Target, a Lachnospiraceae multidrug transporter (possibly one domain of it): MDIRKQDWKLFREKVPEWQELYMEKLLKQYIALLSDESSYASKRFWKLDEKIKKDKRTPGVQLQLDKSEMEIDTAHLIMDGAITLDDLSDFSKEFQDTVNSLIERFN

Starting antibody Fv: VH: EVQLVESGGGLVQPGGSLRLSCAASGFTISSDRIHWVRQAPGKGLEWVAKIYPKGGSTYYADSVKGRFTISADTSKNTAYLQMNSLRAEDTAVYYCSRRPDGGHEGGFAYWGQGTLVTVSS VL: DIQMTQSPSSLSASVGDRVTITCRASQDIDNALAWYQQKPGKAPKLLIYSADTLQSGVPSRFSGSRSGTDFTLTISSLQPEDFATYYCQQLFDGPPWTFGQGTKVEIK

Binder residues carry H: or L: for the heavy or light chain, target residues have no prefix, and numbering is sequential along each chain. The site is a loop, Gln62 to Glu69, and its neighbouring helices. CDR-H3 lies along this loop, H:Arg33 and H:Lys50 meet an acidic patch (Asp66, Glu69, Asp73), and the light chain reaches Trp8 and Arg12.

Every structure and binding outcome here is computed, not measured. Each variant is compared with its parent, the best design so far.

## Variant 1

Problem: H:Arg33 forms salt bridges with Glu69 and Asp73, H:Ser57 grazes Glu69 and Ile72, and L:Phe92 grazes Arg12. What does H:Arg33→Lys/H:Ser57→Pro/L:Phe92→Tyr do?

Solution: Predicted binding is essentially unchanged, and the parent stays. H:Lys33 pairs with Asp66 instead, H:Pro57 remains peripheral, and L:Tyr92 rests against Trp8 and Arg12. Gains and losses may cancel.

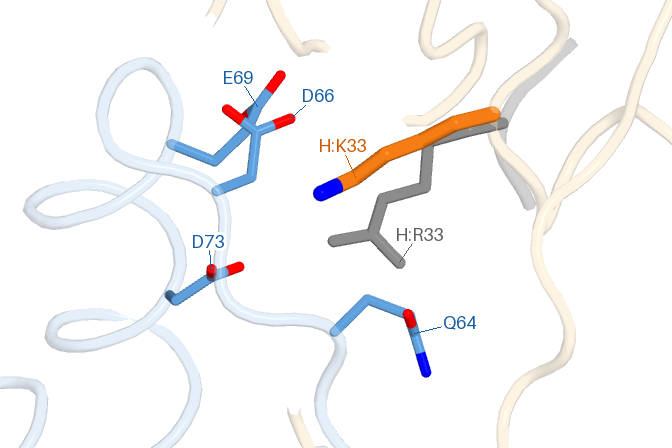
H:Arg33→Lys near Asp66, Glu69 and Asp73, with the old side chain gray, the new one orange and target residues blue. Throughout, dashed lines are the polar contacts of just the one model drawn; a bond that most other predictions lack is treated as absent in the text.

## Variant 2

Problem: H:Ser31 and H:Asp32 brush Arg57, H:Lys54 lies against His76, and L:Asn31 has no consistent contact. How does H:Ser31→Asn/H:Asp32→Thr/H:Lys54→Gly/L:Asn31→Asp fare?

Solution: It is a far poorer predicted binder, with no reliable pose. Glycine cannot cover His76, and threonine removes a negative charge near Arg57, so either may contribute.

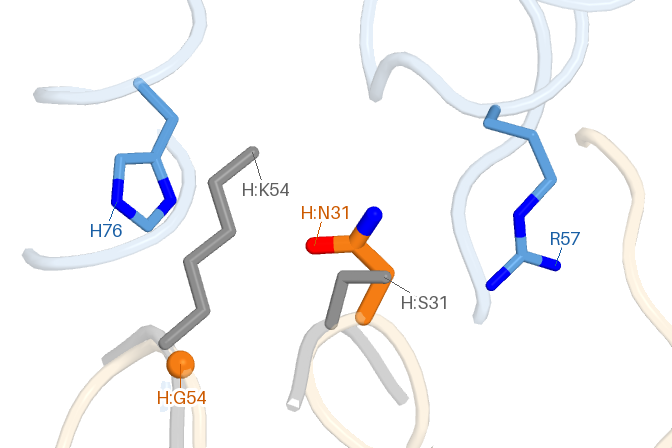
H:Ser31→Asn/H:Lys54→Gly in the parent's pose, with Arg57 and His76.

## Variant 3

Problem: H:Gly55 skims Ile72, His76, Arg105 and Phe106, and H:Arg99 hydrogen-bonds to Gln64. H:Glu105 pairs with Arg12, which L:Phe92 grazes. What follows from H:Gly55→Leu/H:Arg99→His/H:Glu105→Ile/L:Phe92→Tyr?

Solution: The modelled interface deteriorates sharply, leaving the binder's placement uncertain. Leucine may crowd the target helices, and histidine may fall short of Gln64.

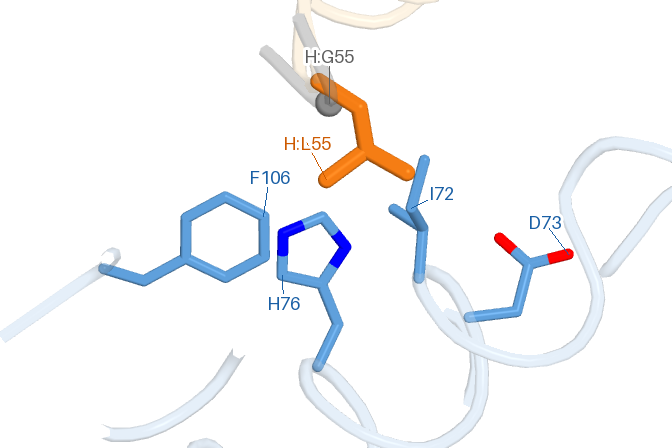
H:Gly55→Leu in the parent's pose, with Ile72, His76 and Phe106.

## Variant 4

Problem: H:Asp101 contacts Gln62, H:Glu105 pairs with Arg12, L:Asp93 hydrogen-bonds to Trp8 and the Lys67 backbone, and L:Pro95 rests on Ser68. Does H:Asp101→Phe/H:Glu105→Asp/L:Asp93→Pro/L:Pro95→Ala help or hurt?

Solution: The set is expected to hurt badly, and no dependable pose emerges. Proline lacks a backbone NH and restricts the chain, so relocating it could distort CDR-L3 beside Lys67.

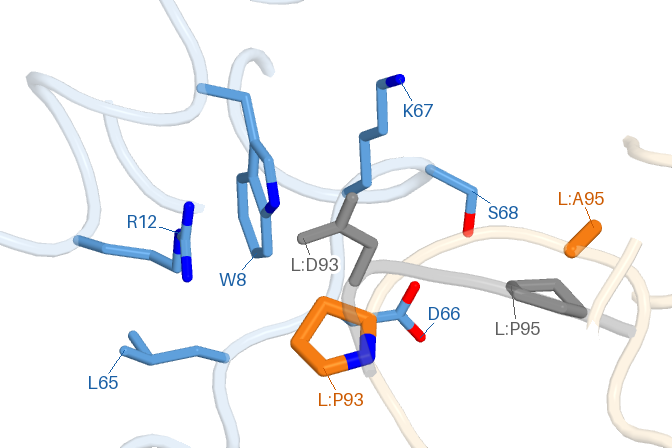
L:Asp93→Pro/L:Pro95→Ala with Trp8, Lys67 and Ser68.

## Variant 5

Problem: H:Lys54 lies against His76, H:Ser57 grazes Glu69 and Ile72, and L:Asn31 has no consistent contact. What does H:Lys54→Arg/H:Ser57→His/L:Asn31→Asp do?

Solution: This is a better predicted binder and becomes the parent. H:Arg54 keeps the His76 contact and adds a salt bridge to Asp80. H:His57 hydrogen-bonds to Ser68 and packs against Glu69 and Ile72, while L:Asp31 stays unengaged. Arginine's reach and histidine's broader surface are plausible reasons, though neither is tested alone.

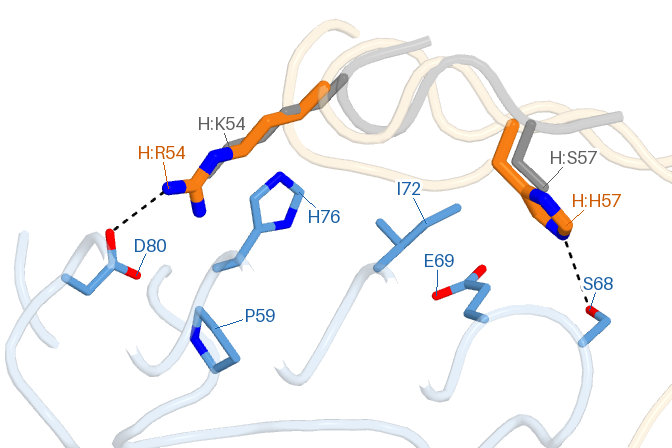
H:Lys54→Arg/H:Ser57→His with Ser68, Ile72, His76 and Asp80.

## Variant 6

Problem: H:Gly55 skims Ile72, His76 and Phe106, H:Arg99 rests on Gln64, the H:Gly102 backbone hydrogen-bonds to Gln62, and L:Gly94 brushes Asp66 and Lys67. How does H:Gly55→Arg/H:Arg99→Phe/H:Gly102→Asn/L:Gly94→Leu fare?

Solution: It is predicted to destabilize the complex severely, with no settled pose. Glycine permits tight turns and close approaches, so replacing it in three loops may spoil their fit.

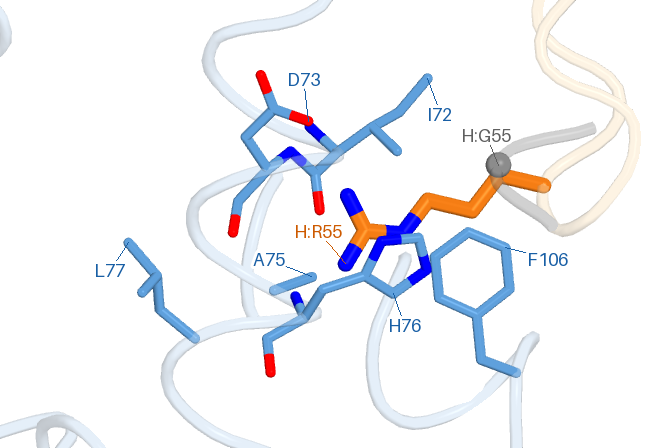
H:Gly55→Arg in the parent's pose, with Ile72, His76 and Phe106.

## Variant 7

Problem: H:Gly55 and L:Gly94 sit as before, H:Asp101 grazes Gln62, and L:Trp97 lies against Asp66. What follows from H:Gly55→Met/H:Asp101→Tyr/L:Gly94→His/L:Trp97→Lys?

Solution: A much poorer predicted binder results, without a trustworthy pose. Both glycines again gain bulk, and losing tryptophan may remove support for Asp66 and for the pairing of the antibody's chains.

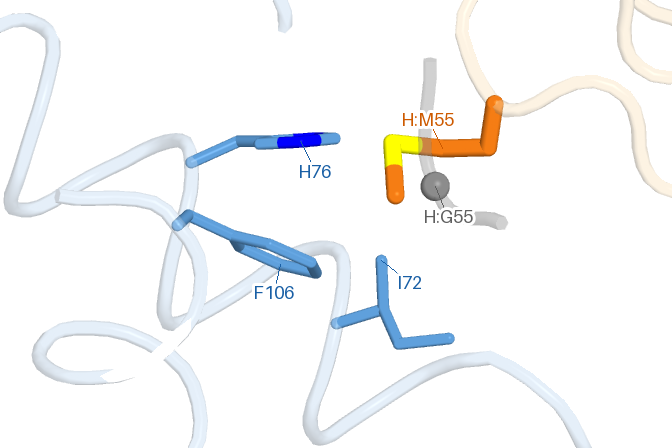
H:Gly55→Met with Ile72, His76 and Phe106.

## Variant 8

Problem: H:Tyr52 covers Glu69 and Ile72 and hydrogen-bonds to His76. H:Arg99 rests on Gln64, to which the H:Pro100 backbone hydrogen-bonds. Does H:Tyr52→His/H:Arg99→Gln/H:Pro100→Arg help or hurt?

Solution: The modelled interface deteriorates greatly, and new contacts cannot be assigned. Losing proline may loosen CDR-H3, and the smaller, more polar histidine may cover Ile72 less well.

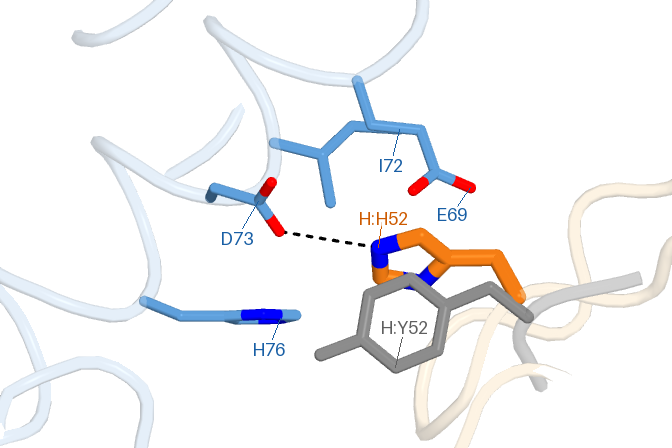
H:Tyr52→His with Glu69, Ile72 and His76.

## Variant 9

Problem: H:Thr28 brushes Arg57, H:Lys50 bridges Asp66 and Glu69, and H:Gly103 skims Gln62 to Gln64. L:Asp93 bonds with Trp8, Arg12 and the Lys67 backbone. What does H:Thr28→Phe/H:Lys50→Arg/H:Gly103→Arg/L:Asp93→Val do?

Solution: These mutations are expected to hurt greatly, and the binder docks differently. H:Arg50 keeps only the Glu69 bridge, L:Val93 moves to Arg4 and Glu71, and the other two contribute little contact. Lost polar anchors and extra bulk in CDR-H3 may disfavor the original pose.

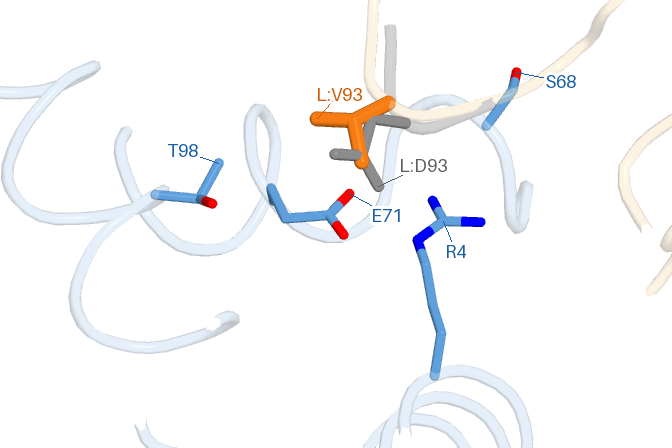
L:Asp93→Val with Arg4 and Glu71, the parent overlaid on the variant's pose.

## Variant 10

Problem: The H:Gly102 backbone hydrogen-bonds to Gln62, H:His104 hydrogen-bonds to Gln19, and L:Gly94 brushes Asp66 and Lys67. How does H:Gly102→Leu/H:His104→Arg/L:Gly94→Asp fare?

Solution: Strong destabilization is predicted, and no clear pose is found. Leucine may crowd the target loop, arginine may overshoot Gln19, and aspartate could repel Asp66.

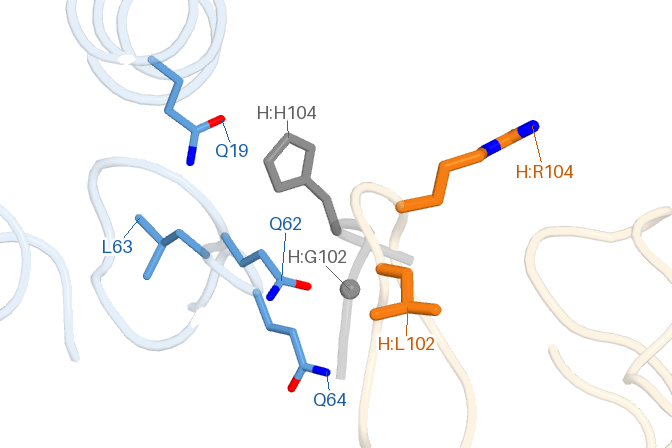
H:Gly102→Leu/H:His104→Arg in the parent's pose, with Gln19, Gln62 and Gln64.

## Variant 11

Problem: H:Thr28 grazes Arg57 and H:Asp101 grazes Gln62. H:Tyr52 covers Glu69, Ile72 and His76, while L:Asp93 holds Trp8, Arg12 and Lys67. What follows from H:Thr28→Ser/H:Tyr52→His/H:Asp101→Gly/L:Asp93→Phe?

Solution: The variant is a far poorer predicted binder and cannot be placed reliably. Phenylalanine cannot reproduce aspartate's side-chain bonds to Trp8 and Arg12, although H:His52, shared with variant 8, is also suspect.

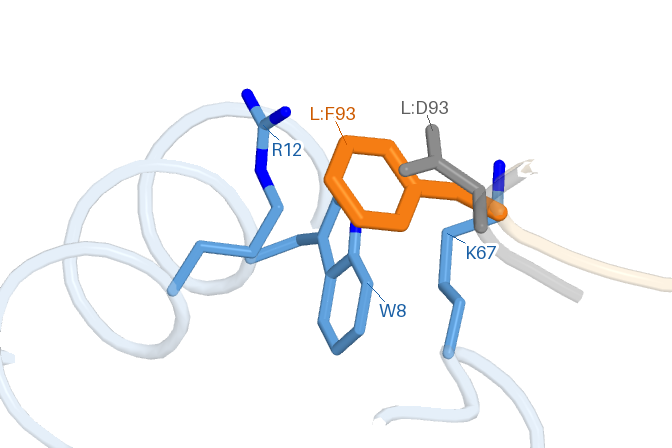
L:Asp93→Phe in the parent's pose, with Trp8, Arg12 and Lys67.

## Variant 12

Problem: Light contacts link H:Thr28 to Arg57, H:Gly55 to Ile72, His76 and Phe106, and L:Gly94 to Asp66 and Lys67. Does H:Thr28→Leu/H:Gly55→Ala/L:Gly94→Tyr help or hurt?

Solution: It is expected to hurt severely, and the pose is unresolved. Such faint contacts do not explain the loss. One or both glycines may instead be needed for loop shape.

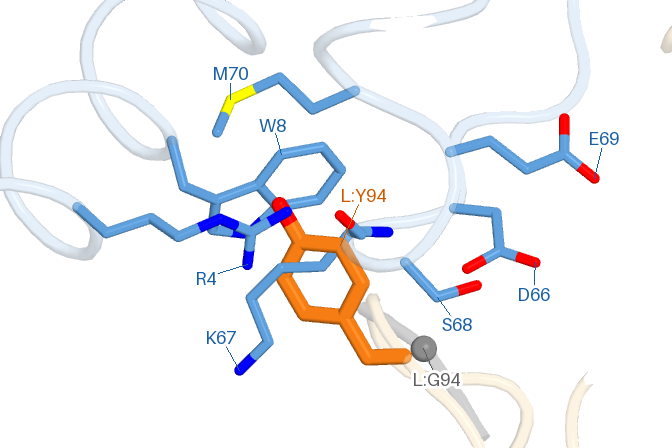
L:Gly94→Tyr in the parent's pose, with Asp66, Lys67 and Ser68.

## Variant 13

Problem: In the current parent, H:Pro53, H:Glu105, L:Ala32 and L:Leu91 all lack consistent target contacts. What does H:Pro53→Thr/H:Glu105→Val/L:Ala32→Leu/L:Leu91→Ile do?

Solution: The modelled interface improves, making this the parent. H:Val105 nestles against Trp8, Arg12 and Leu65, and L:Leu32 against Arg12, while H:Thr53 and L:Ile91 remain unengaged. The pose shifts, giving H:Asp32 a hydrogen bond to Gln64 and costing H:His57 its hold on Ser68 and Glu69. Covering nonpolar surface around Trp8 and Leu65 probably helps, though no mutation is isolated.

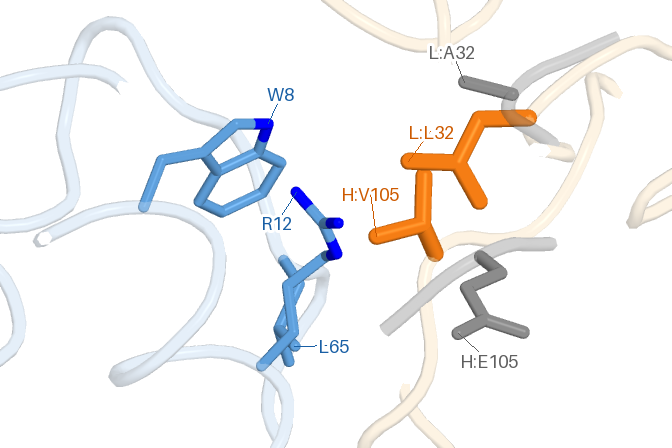
H:Glu105→Val/L:Ala32→Leu with Trp8, Arg12 and Leu65, the parent overlaid on the variant's pose.

## Variant 14

Problem: H:Ser31 brushes Arg57, H:Tyr52 covers Glu69 and Ile72 and hydrogen-bonds to His76, and L:Pro95 grazes Ser68. How does H:Ser31→Asp/H:Tyr52→Met/L:Pro95→Asp fare?

Solution: The set is predicted to stabilize the complex and is carried forward. H:Asp31 forms a salt bridge with Arg57, H:Met52 still covers Glu69 and Ile72, and L:Asp95 stays marginal. The new charge pair may outweigh the lost His76 bond, aided by hydrogen bonds gained elsewhere to Gln64, Leu65 and Ser68.

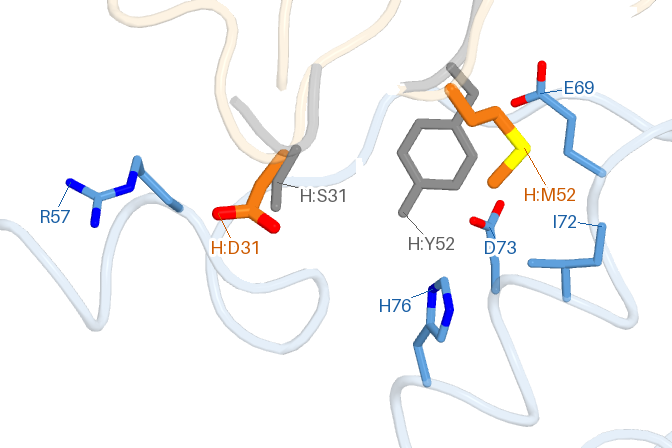
H:Ser31→Asp/H:Tyr52→Met with Arg57, Glu69, Ile72 and His76.

## Variant 15

Problem: H:Ser30 brushes Arg57, and H:Tyr59 rests on Glu69. L:Asp93 now pairs with Lys67 close to Asp66, to which the L:Gly94 backbone hydrogen-bonds. What follows from H:Ser30→Asn/H:Tyr59→Ala/L:Asp93→Gly/L:Gly94→Ser?

Solution: This is a poorer predicted binder, so the parent stays. H:Asn30 remains peripheral, H:Ala59 loses Glu69, and the two light-chain positions give up their salt bridge and hydrogen bond. These losses likely matter, as may repulsion from L:Asp95, now near Asp66.

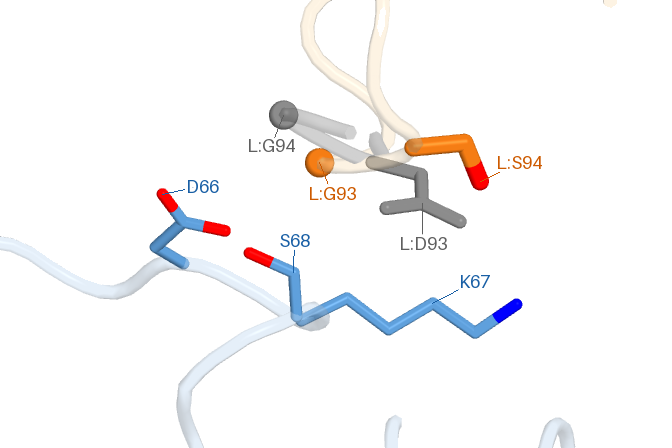
L:Asp93→Gly/L:Gly94→Ser with Asp66, Lys67 and Ser68.

## What the target favors

Variant 14, which also carries the mutations of variants 5 and 13, is best overall and a far better predicted binder than the start.

Final sequence: VH: EVQLVESGGGLVQPGGSLRLSCAASGFTISDDRIHWVRQAPGKGLEWVAKIMTRGGHTYYADSVKGRFTISADTSKNTAYLQMNSLRAEDTAVYYCSRRPDGGHVGGFAYWGQGTLVTVSS VL: DIQMTQSPSSLSASVGDRVTITCRASQDIDDLLAWYQQKPGKAPKLLIYSADTLQSGVPSRFSGSRSGTDFTLTISSLQPEDFATYYCQQIFDGDPWTFGQGTKVEIK

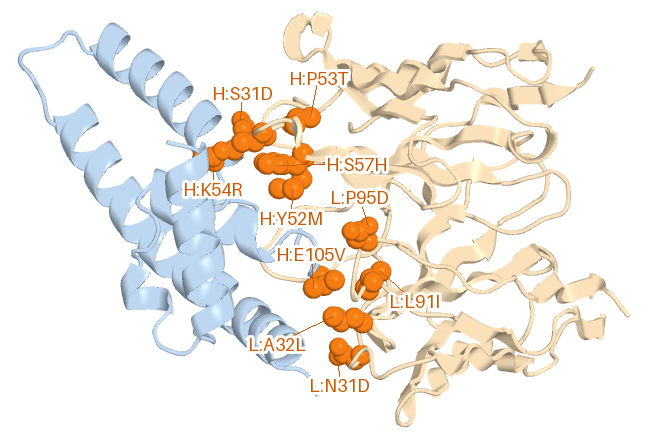
The final complex, with the target pale blue, the binder pale orange and mutated side chains as orange spheres.

The predictions favor matched charges. Basic H:Arg33 and H:Lys50 serve the patch of Asp66, Glu69 and Asp73, and H:Arg54 reaches Asp80. Aspartates at H:31, L:28, L:30 and L:93 meet Arg57, Lys5, Arg12 and Lys67, respectively.

They also favor nonpolar side chains at H:105, L:32 and L:92 around Trp8, methionine or tyrosine at H:52 over Ile72, and rings at H:57, H:59 and L:97. The central loop takes hydrogen bonds from H:Asp32, H:Arg99, H:Asp101 and the H:Gly102 backbone.

The models argue against replacing H:Gly55, H:Gly102, L:Gly94, H:Arg99 or L:Asp93. Every variant altering one is a poorer predicted binder, although each carries other mutations too, so individual blame remains an inference.